Researcher: The site on this bacterial YbaK/aminoacyl-tRNA synthetase-associated domain-containing protein mixes greasy side chains with acidic ones and exposed backbone. How can a 63-residue minibinder cover it without stranding polar groups away from water?

The target sequence: MTENPYNHAKMSTESEAVESRVISFLDSTGVPFEIVEIDPDFADTAAFCEKYGFPLENSANTIIVASKKKPKTYVAAVVRATRRIDVNHTVKRLMNAGRISFARAEETAELTGMMIGGVTVLALPSQLPIYVDPGLMDLDYIILGGGSRSIKIKVSPEIFGVIPGTMLVDGLTGD

The starting binder: QTTESHIKILNKANKNLKEAIEKMKKEGKSLEEIAKAVKFYGKFREITLRKFKKFLKEEAKKQ

Computed backbone of the complex, before any changes:
């Protein structure tokens, strides 16, 4: 089946807009970074690592967590791809929330303006608290999403020091 | 990267630390919790200073 030209053009323009936003933020920090151009079909972390030869342990996933009760509150958690986030205890306590869950795909996209598979801590809304897995600080580089499914960002973990609202959280992840 | 870019990173990290501490005080966080945030920013500063020292050492070789 051939894709509708309008849909292809729209997806390309949307990718360019969000990529530009992320790159503008990175430039503003002064931290050196590399853009890794990728096939969108391989944007999910495991597929990306296998196809492009990056170690999984260097990938950092950005996950949006939401309160259940309204008014909804949100936080971003940045976790090493080889680890699991401790939502039920650590994140719940830090959010001061009764019940929480991972934000749904639609909710995440609306909040961040980013494509699923490309969600990143870079250029998030200014009021969003960001919890960071301390183990990421031990890496020479990390791989973050670039906002779209067409790029990844290779950057030093020092980037977390220049993203407003970040906090290192002991016990953010478990095995 | 330049001398100015390394200084810019250090300045931004210091600003973030100040803002984090002020927020934690308003939220009634303990001194122990604040100390963890300070340790966190210490880790960022250590990475940046190590890179800055390496940059300066390499620039000195060009002279």
């Amino acid at each position: 089946m051939t894709e509708n030209p309008y849909n292809h053009a729209k997806m390309s323009t949307e990718s360019e807009a969000v990529e530009s936003r992320v790159i503008s933020f990175l430039d503003s920090t002064g931290v050196p970074f590399e853009i890794v151009e990728i096939d969108p079909d391989f944007a999910d972390t495991a597929a990306f690592c296998e196809k492009y030869g990056f170690p999984l342990e260097n990938s950092a996933n950005t996950i949006i967590v939401a309160s259940k009760k309204k008014p909804k509150t949100y936080v971003a958690a940045v976790v090493r791809a080889t680890r699991r986030i401790d939502v039920n205890h650590t994140v719940k306590r830090l959010m001061n929330a009764g019940r929480i869950s991972f934000a749904r795909a639609e909710e995440t996209a609306e909040l961040t303006g980013m494509m699923i598979g490309g969600v990143t801590v870079l250029a998030l809304p200014s009021q969003l608290p960001i919890y960071v897995d301390p183990g990421l600080m031990d890496l020479d580089y990390i791989i973050l999403g670039g906002g779209s499914r067409s790029i990844k960002i290779k950057v030093s973990p020092e980037i977390f020091g220049v993203i407003p609202g970040t906090m290192l959280v002991d016990g953010l992840t478990g095995d | 990267q330049t001398t100015e870019s390394h200084i810019k990173i250090l300045n931004k990290a210091n600003k973030n630390l100040k803002e984090a501490i002020e927020k934690m005080k308003k939220e009634g966080k303990s001194l122990e919790e604040i100390a963890k945030a300070v340790k966190f920013y210490g880790k960022f500063r250590e990475i940046t200073l190590r890179k800055f020292k390496k940059f300066l050492k390499e620039e000195a070789k060009k002279q």

Modeller: Every structure and binding change here is computed from predicted interfaces, not measured. Swaps are always in the binder, and each mutant is compared with the parent, the best design so far.

Researcher: Categorise p.Ser5Thr, p.Ala13Arg and p.Ile47Ala together. Ser5 grazes target Gly30, Ala13 grazes target Gly161 and Val162, and Ile47 rests on target Glu158.

Modeller: Strongly affinity-reducing, by prediction. No reliable bound arrangement emerges. Arginine may crowd the interface, but the swaps' effects can't be separated.

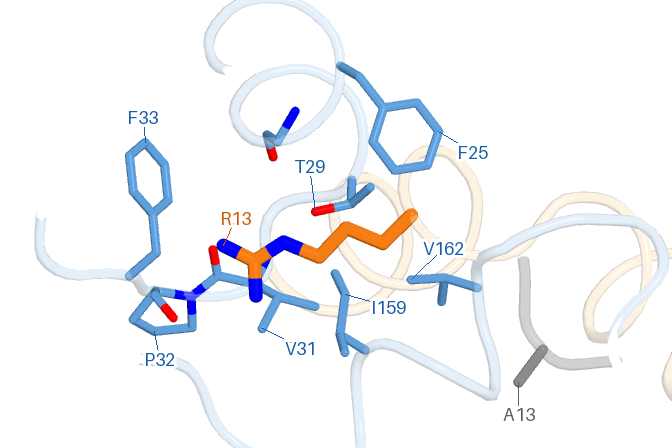
The p.Ala13Arg swap, overlaid on the parent's pose near target Thr29, Val31 and Val162, with the old side chain gray, the new orange and target residues blue. In every panel, a dashed line is a polar contact in that particular model; the text counts only contacts that most of the models share.

Researcher: Suppose p.Ile9Phe is introduced in helix 1, where isoleucine lies against target Gly30 and Val31. What happens?

Modeller: Predicted binding weakens greatly, and the binder has no convincing placement. A rigid ring probably fits poorly where the compact, branched isoleucine sits.

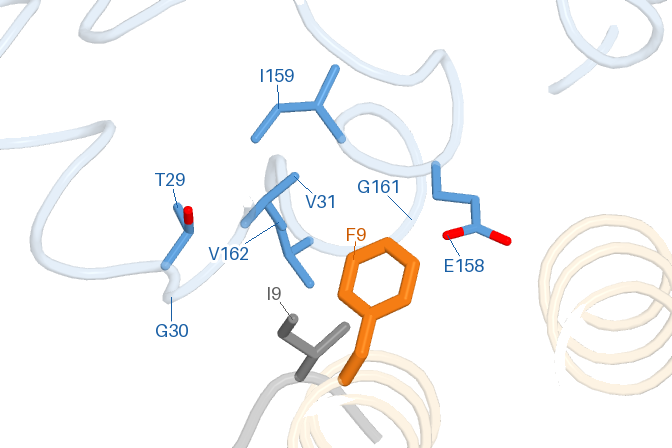
The p.Ile9Phe swap beside target Gly30, Val31 and Val162.

Researcher: Gain, loss or wash for p.Ala13Asn, p.Phe40Trp and p.Phe44Lys? Ala13 has only glancing contacts. In helix 2, Phe40 touches target Leu168, and Phe44 covers target Met137, Phe160 and Gly161.

Modeller: A large predicted loss, with no dependable complex. Burying lysine's charge on a nonpolar patch is a plausible cause, though the other swaps may contribute.

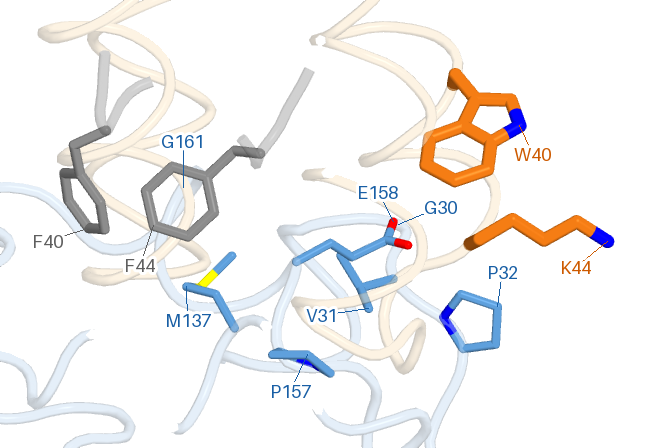
The p.Phe40Trp and p.Phe44Lys swaps, overlaid on the parent's pose, with target Met137, Pro157 and Gly161.

Researcher: Report the expected outcome of p.Lys12Ile, p.Tyr41Trp and p.Lys51Leu. Lys12 lies on target Thr29 and Val162, and Tyr41 has no steady partner. Lys51 hydrogen-bonds to target Ser156 and forms a salt bridge with target Glu158.

Modeller: Likely impaired relative to the parent. Ile12 keeps the same neighbours and Trp41 finds none. Leu51 still touches target Glu158 but loses both polar links, which may explain the decline. Binder Phe44 and Ile47 also lose packing.

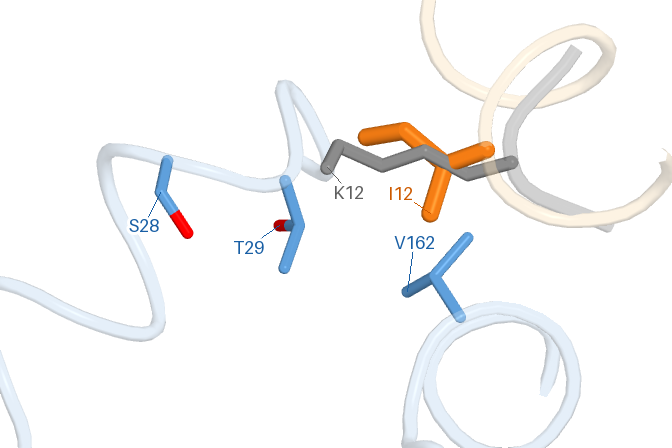
The p.Lys12Ile swap beside target Ser28, Thr29 and Val162.

Researcher: How would you classify p.Gln1Trp, p.Asn16Leu and p.Phe40Val? Gln1 touches target Pro32, Asn16 hydrogen-bonds to the backbone of target Gly161 and Ile163, and Phe40 meets target Leu168.

Modeller: As sharply reducing predicted affinity, with no trustworthy pose. Leucine's side chain cannot make asparagine's hydrogen bonds, a possible cause that this mutant doesn't isolate.

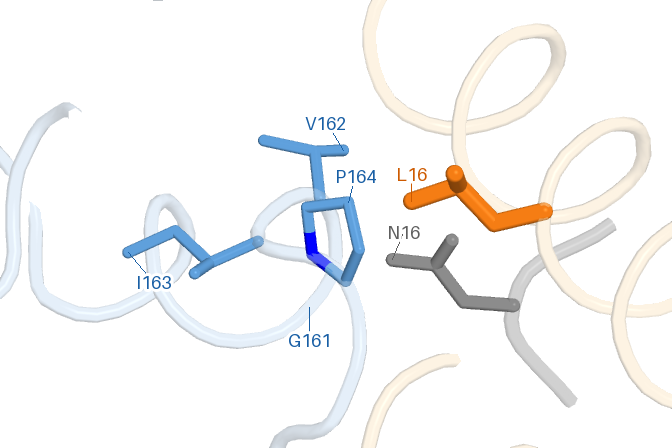
The p.Asn16Leu swap beside target Gly161 and Ile163.

Researcher: What if p.Asn16Gln, p.Lys36Arg and p.Ile47Lys go in? Asn16 holds that backbone, Lys36 brushes target Asp170, and Ile47 leans on target Glu158.

Modeller: Binding is expected to fall steeply, and the placement becomes uncertain. Glutamine keeps the amide, but its extra carbon may misalign it. Either accompanying swap could also be responsible.

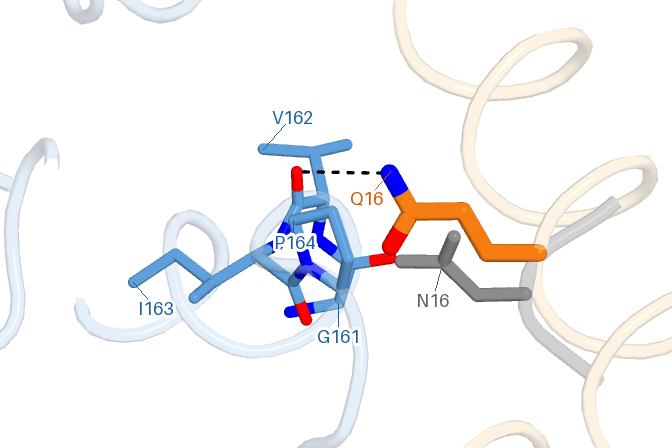
The p.Asn16Gln swap near target Gly161, Val162 and Ile163.

Researcher: Quick check on p.Phe44Arg, replacing the ring over target Met137, Phe160 and Gly161: gain, loss or wash?

Modeller: A heavy predicted loss, without a credible bound structure. This swap stands alone, supporting the inference that the patch disfavors a buried positive charge.

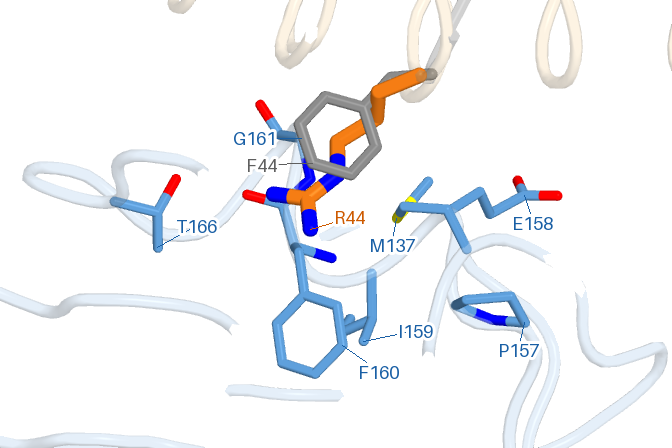
The p.Phe44Arg swap, overlaid on the parent's pose, with target Met137, Phe160 and Gly161.

Researcher: What is expected of p.Ile9Met, at the contact with target Gly30 and Val31?

Modeller: Much weaker predicted binding than the parent's, and no settled pose. Methionine is also hydrophobic, so isoleucine's shape seems to matter beyond its greasiness.

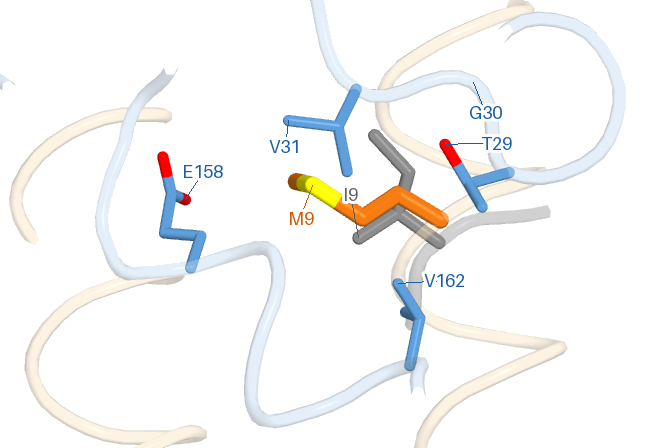
The p.Ile9Met swap beside target Gly30 and Val31.

Researcher: Categorise p.Phe40Tyr, which adds a hydroxyl to the ring touching target Leu168.

Modeller: About affinity-neutral in the prediction, so the parent stays. Tyr40 meets target Pro134, Leu168 and Asp170, hydrogen-bonding to the last. That bond may only repay the cost of taking both partners out of water.

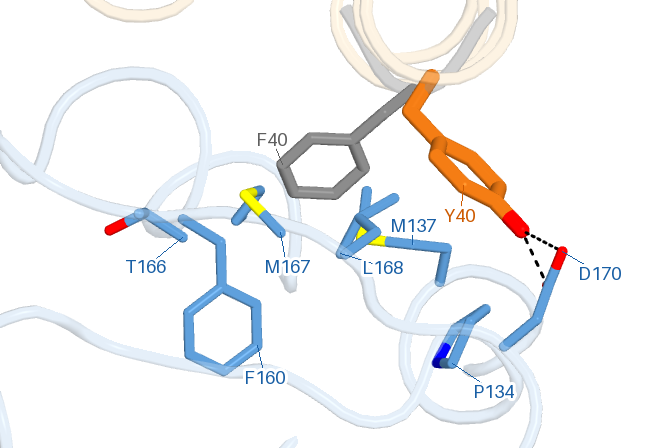
The p.Phe40Tyr swap among target Pro134, Leu168 and Asp170.

Researcher: Suppose the binder takes p.Lys8Thr, p.Ile9Gln and p.Lys12Ser. Lys8 hydrogen-bonds to the backbone of target Ser28, while Ile9 and Lys12 together cover target Thr29, Gly30, Val31 and Val162.

Modeller: Modelled binding weakens drastically, leaving no reliable interface to inspect. These polar replacements probably strip nonpolar packing from helix 1, though none can be singled out.

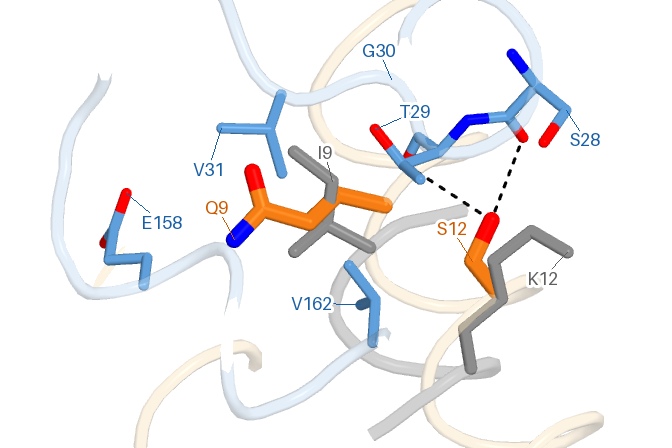
The p.Ile9Gln and p.Lys12Ser swaps near target Thr29, Val31 and Val162.

Researcher: Gain, loss or wash for p.Lys12Leu, p.Lys18Pro and p.Phe44Leu? Lys12 touches target Thr29 and Val162, Lys18 has no lasting contact, and Phe44 covers the target's Met137 patch.

Modeller: A large predicted loss, with the complex unresolved. Proline lacks the backbone hydrogen a helix needs, so it may disrupt helix 1 and mask whatever the leucines do.

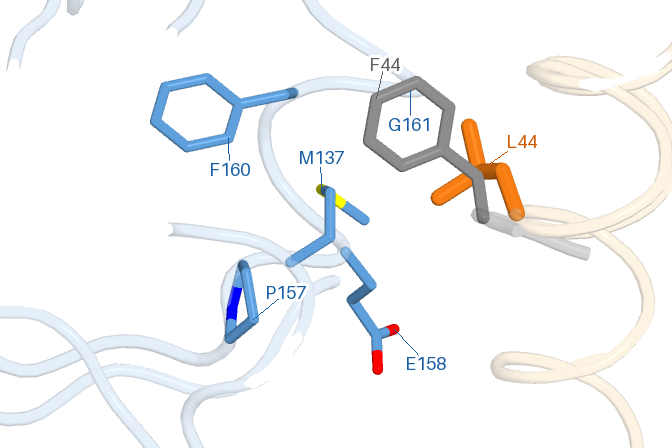
The p.Phe44Leu swap, overlaid on the parent's pose, with target Met137 and Phe160.

Researcher: Report the expectation for p.Ala37Gln, at a helix 2 alanine with no steady hold on the target.

Modeller: Predicted binding improves, and this mutant becomes the parent. Gln37 lies against target Met167 and Leu168 and hydrogen-bonds to the latter's backbone, apparently spanning a gap that alanine cannot. Binder Ala20 and Lys23 now reach target Met167, and binder Lys36 forms a salt bridge with target Asp170, although binder Lys8 loses its backbone bond.

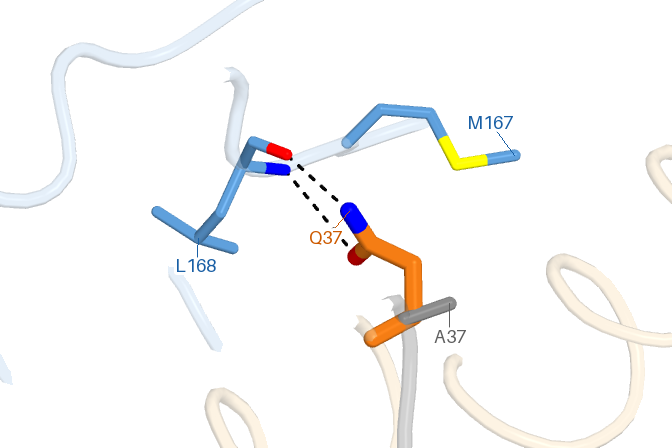
The p.Ala37Gln swap beside target Met167 and Leu168.

Researcher: Which category fits p.Ile9Tyr, replacing the isoleucine on target Gly30 and Val31?

Modeller: Affinity-reducing, as computed. Tyr9 touches target Val31, Glu158 and Val162 and hydrogen-bonds to the Glu158 backbone, but leaves Gly30. The new contacts apparently don't make up for isoleucine's fit.

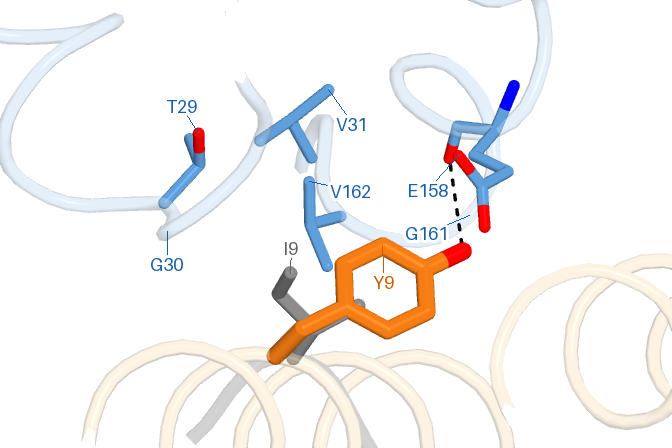
The p.Ile9Tyr swap among target Val31, Glu158 and Val162.

Researcher: What would p.Ala13Met do, where alanine only skims target Gly161 and Val162?

Modeller: Binding is expected to improve, and the swap is carried forward. Met13 settles against target Glu158, Gly161 and Val162, probably filling space that alanine leaves empty. Binder Lys8 regains its bond to target Ser28, and binder Phe40 reaches target Met137.

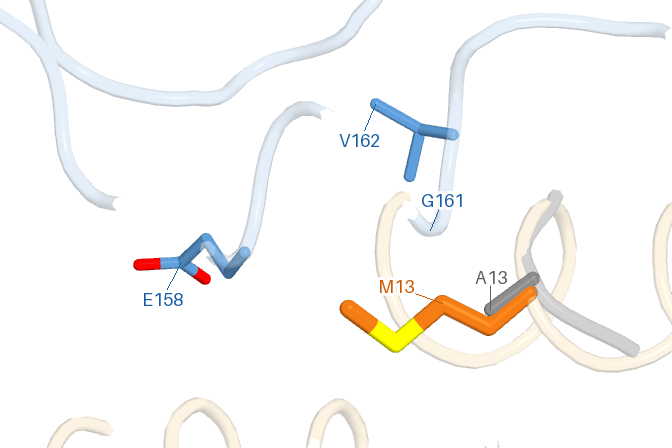
The p.Ala13Met swap beside target Glu158, Gly161 and Val162.

Researcher: Quick check on p.Met13Phe, at that contact with target Glu158, Gly161 and Val162: gain, loss or wash?

Modeller: A predicted wash, so Met13 stays. The ring touches the same residues, suggesting that either kind of hydrophobic bulk serves. Binder Tyr41 picks up target Leu168 without evident benefit.

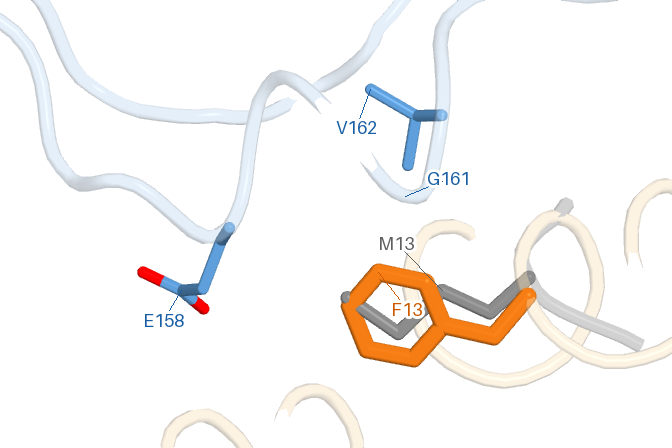
The p.Met13Phe swap beside target Glu158, Gly161 and Val162.

Researcher: Give the expected result of p.Lys12Asn, p.Ile47Lys and p.Thr48Asn. Lys12 rests on target Thr29 and Val162. Ile47 touches target Glu158, and Thr48 hydrogen-bonds to it.

Modeller: Likely impaired against the parent. Asn12 bonds to the backbone of target Ser28 and Thr29, and Asn48 keeps the bond to target Glu158. Lys47 forms no salt bridge and merely grazes the surface, while binder Gln1, Tyr41 and Lys51 lose hydrogen bonds. Those losses may outweigh the gains, but no single swap can be blamed.

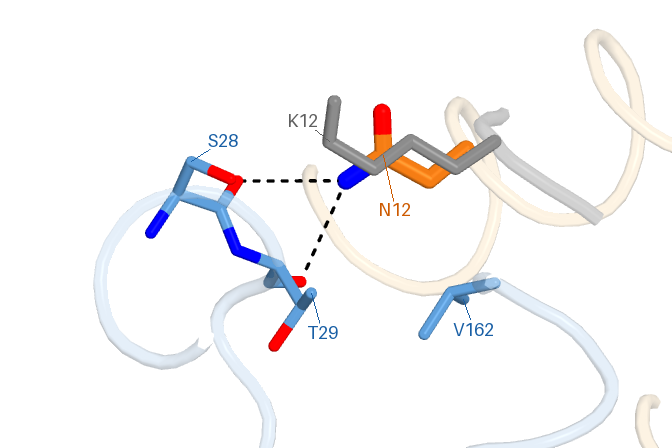
The p.Lys12Asn swap beside target Ser28, Thr29 and Val162.

Researcher: Categorise p.Asn16Trp, replacing the amide bonded to the backbone of target Gly161 and Ile163.

Modeller: Strongly affinity-reducing in the model. Trp16 loses those bonds and makes only slight contact, and binder Ala20 parts from target Met167. Together with the leucine and glutamine mutants, this suggests that the spot needs a short amide.

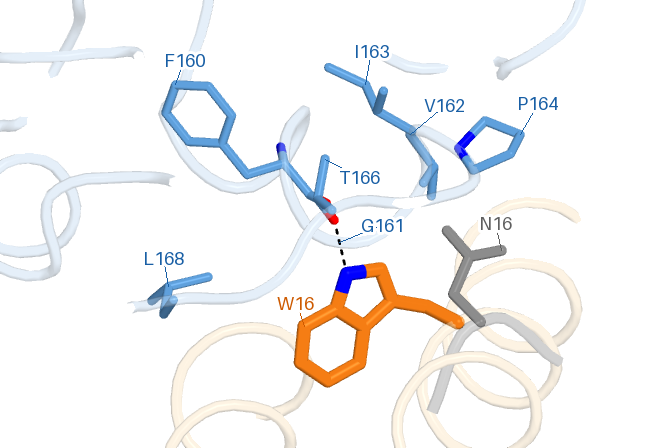
The p.Asn16Trp swap near target Gly161, Ile163 and Thr166.

Researcher: Suppose p.Lys12Leu, p.Leu31Glu and p.Phe44Leu come together. Lys12 touches target Thr29 and Val162, Leu31 has no steady partner, and Phe44 now covers target Met137, Phe160, Gly161 and Leu168.

Modeller: Predicted binding improves, and all three swaps enter the parent. Leu12 keeps lysine's contacts, Leu44 keeps all but target Gly161, and Glu31 stays unengaged. Binder Tyr41 gains target Leu168, while binder Met13 loses target Val162 and binder Gln1 loses a hydrogen bond. These contacts don't clearly explain the gain. Both leucines also appear in the Pro18 mutant, which points to proline as the trouble there, though the parent differs too.

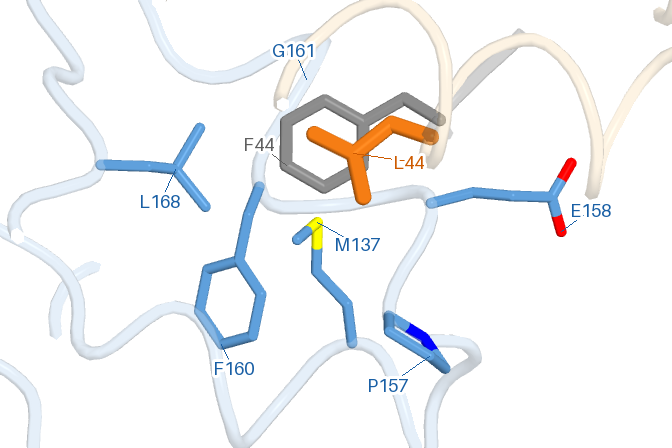
The p.Phe44Leu swap among target Met137, Phe160 and Leu168.

Researcher: Gain, loss or wash for p.Ile47Thr, where isoleucine lies against target Glu158?

Modeller: A wash, by prediction, so Ile47 stays. Thr47 keeps the contact, perhaps because threonine branches near the backbone as isoleucine does.

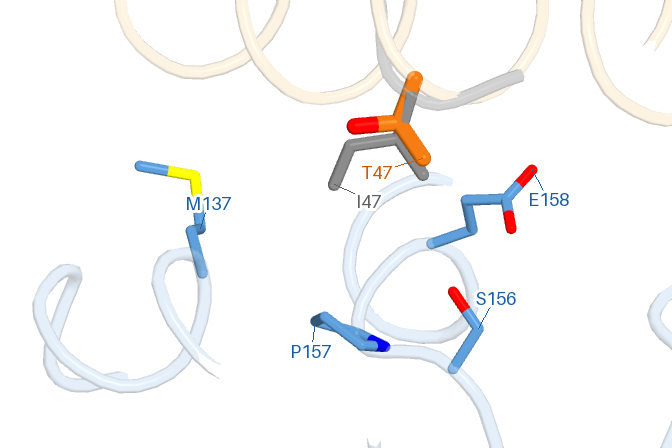
The p.Ile47Thr swap near target Pro157 and Glu158.

Researcher: Which design comes out best overall?

Modeller: The one carrying p.Lys12Leu, p.Ala13Met, p.Leu31Glu, p.Ala37Gln and p.Phe44Leu. It is predicted to bind far better than the start, with a confidently modelled interface.

Its sequence: QTTESHIKILNLMNKNLKEAIEKMKKEGKSEEEIAKQVKFYGKLREITLRKFKKFLKEEAKKQ

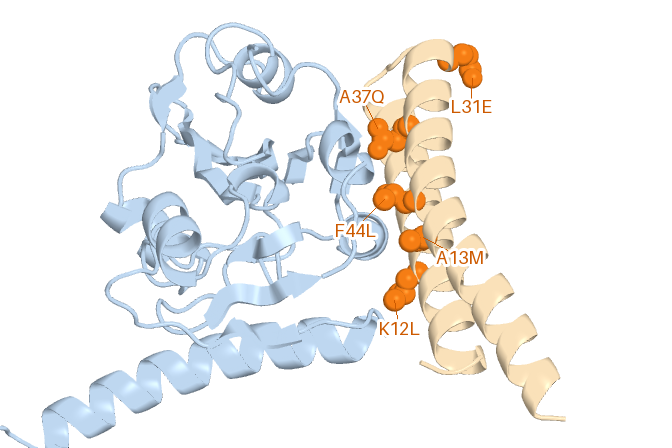
The whole final complex, with the target pale blue, the binder pale orange and side chains that differ from the start as orange spheres.

Researcher: So what does this target want from a binder?

Modeller: The predictions favor amides that reach its backbone, surrounded by well-fitted nonpolar side chains. Binder Asn16 bonds to target Gly161 and Ile163, and binder Gln37 to target Leu168. On helix 1, they favor isoleucine at position 9, against target Gly30 and Val31, and methionine or phenylalanine at 13, over target Gly161. Leucine is accommodated at 12.

On helix 2, they favor phenylalanine or tyrosine at 40 and leucine or phenylalanine at 44, covering the target patch of Met137, Phe160 and Leu168. Isoleucine or threonine serves at 47. Binder Lys36 and Lys51 pair with target Asp170 and Glu158, though no mutant isolates their value.

They argue against positive charge at binder position 44, replacing Ile9 or Asn16 and, less directly, proline within a helix. An added hydrogen bond is no guarantee of better predicted binding, especially when it costs existing packing.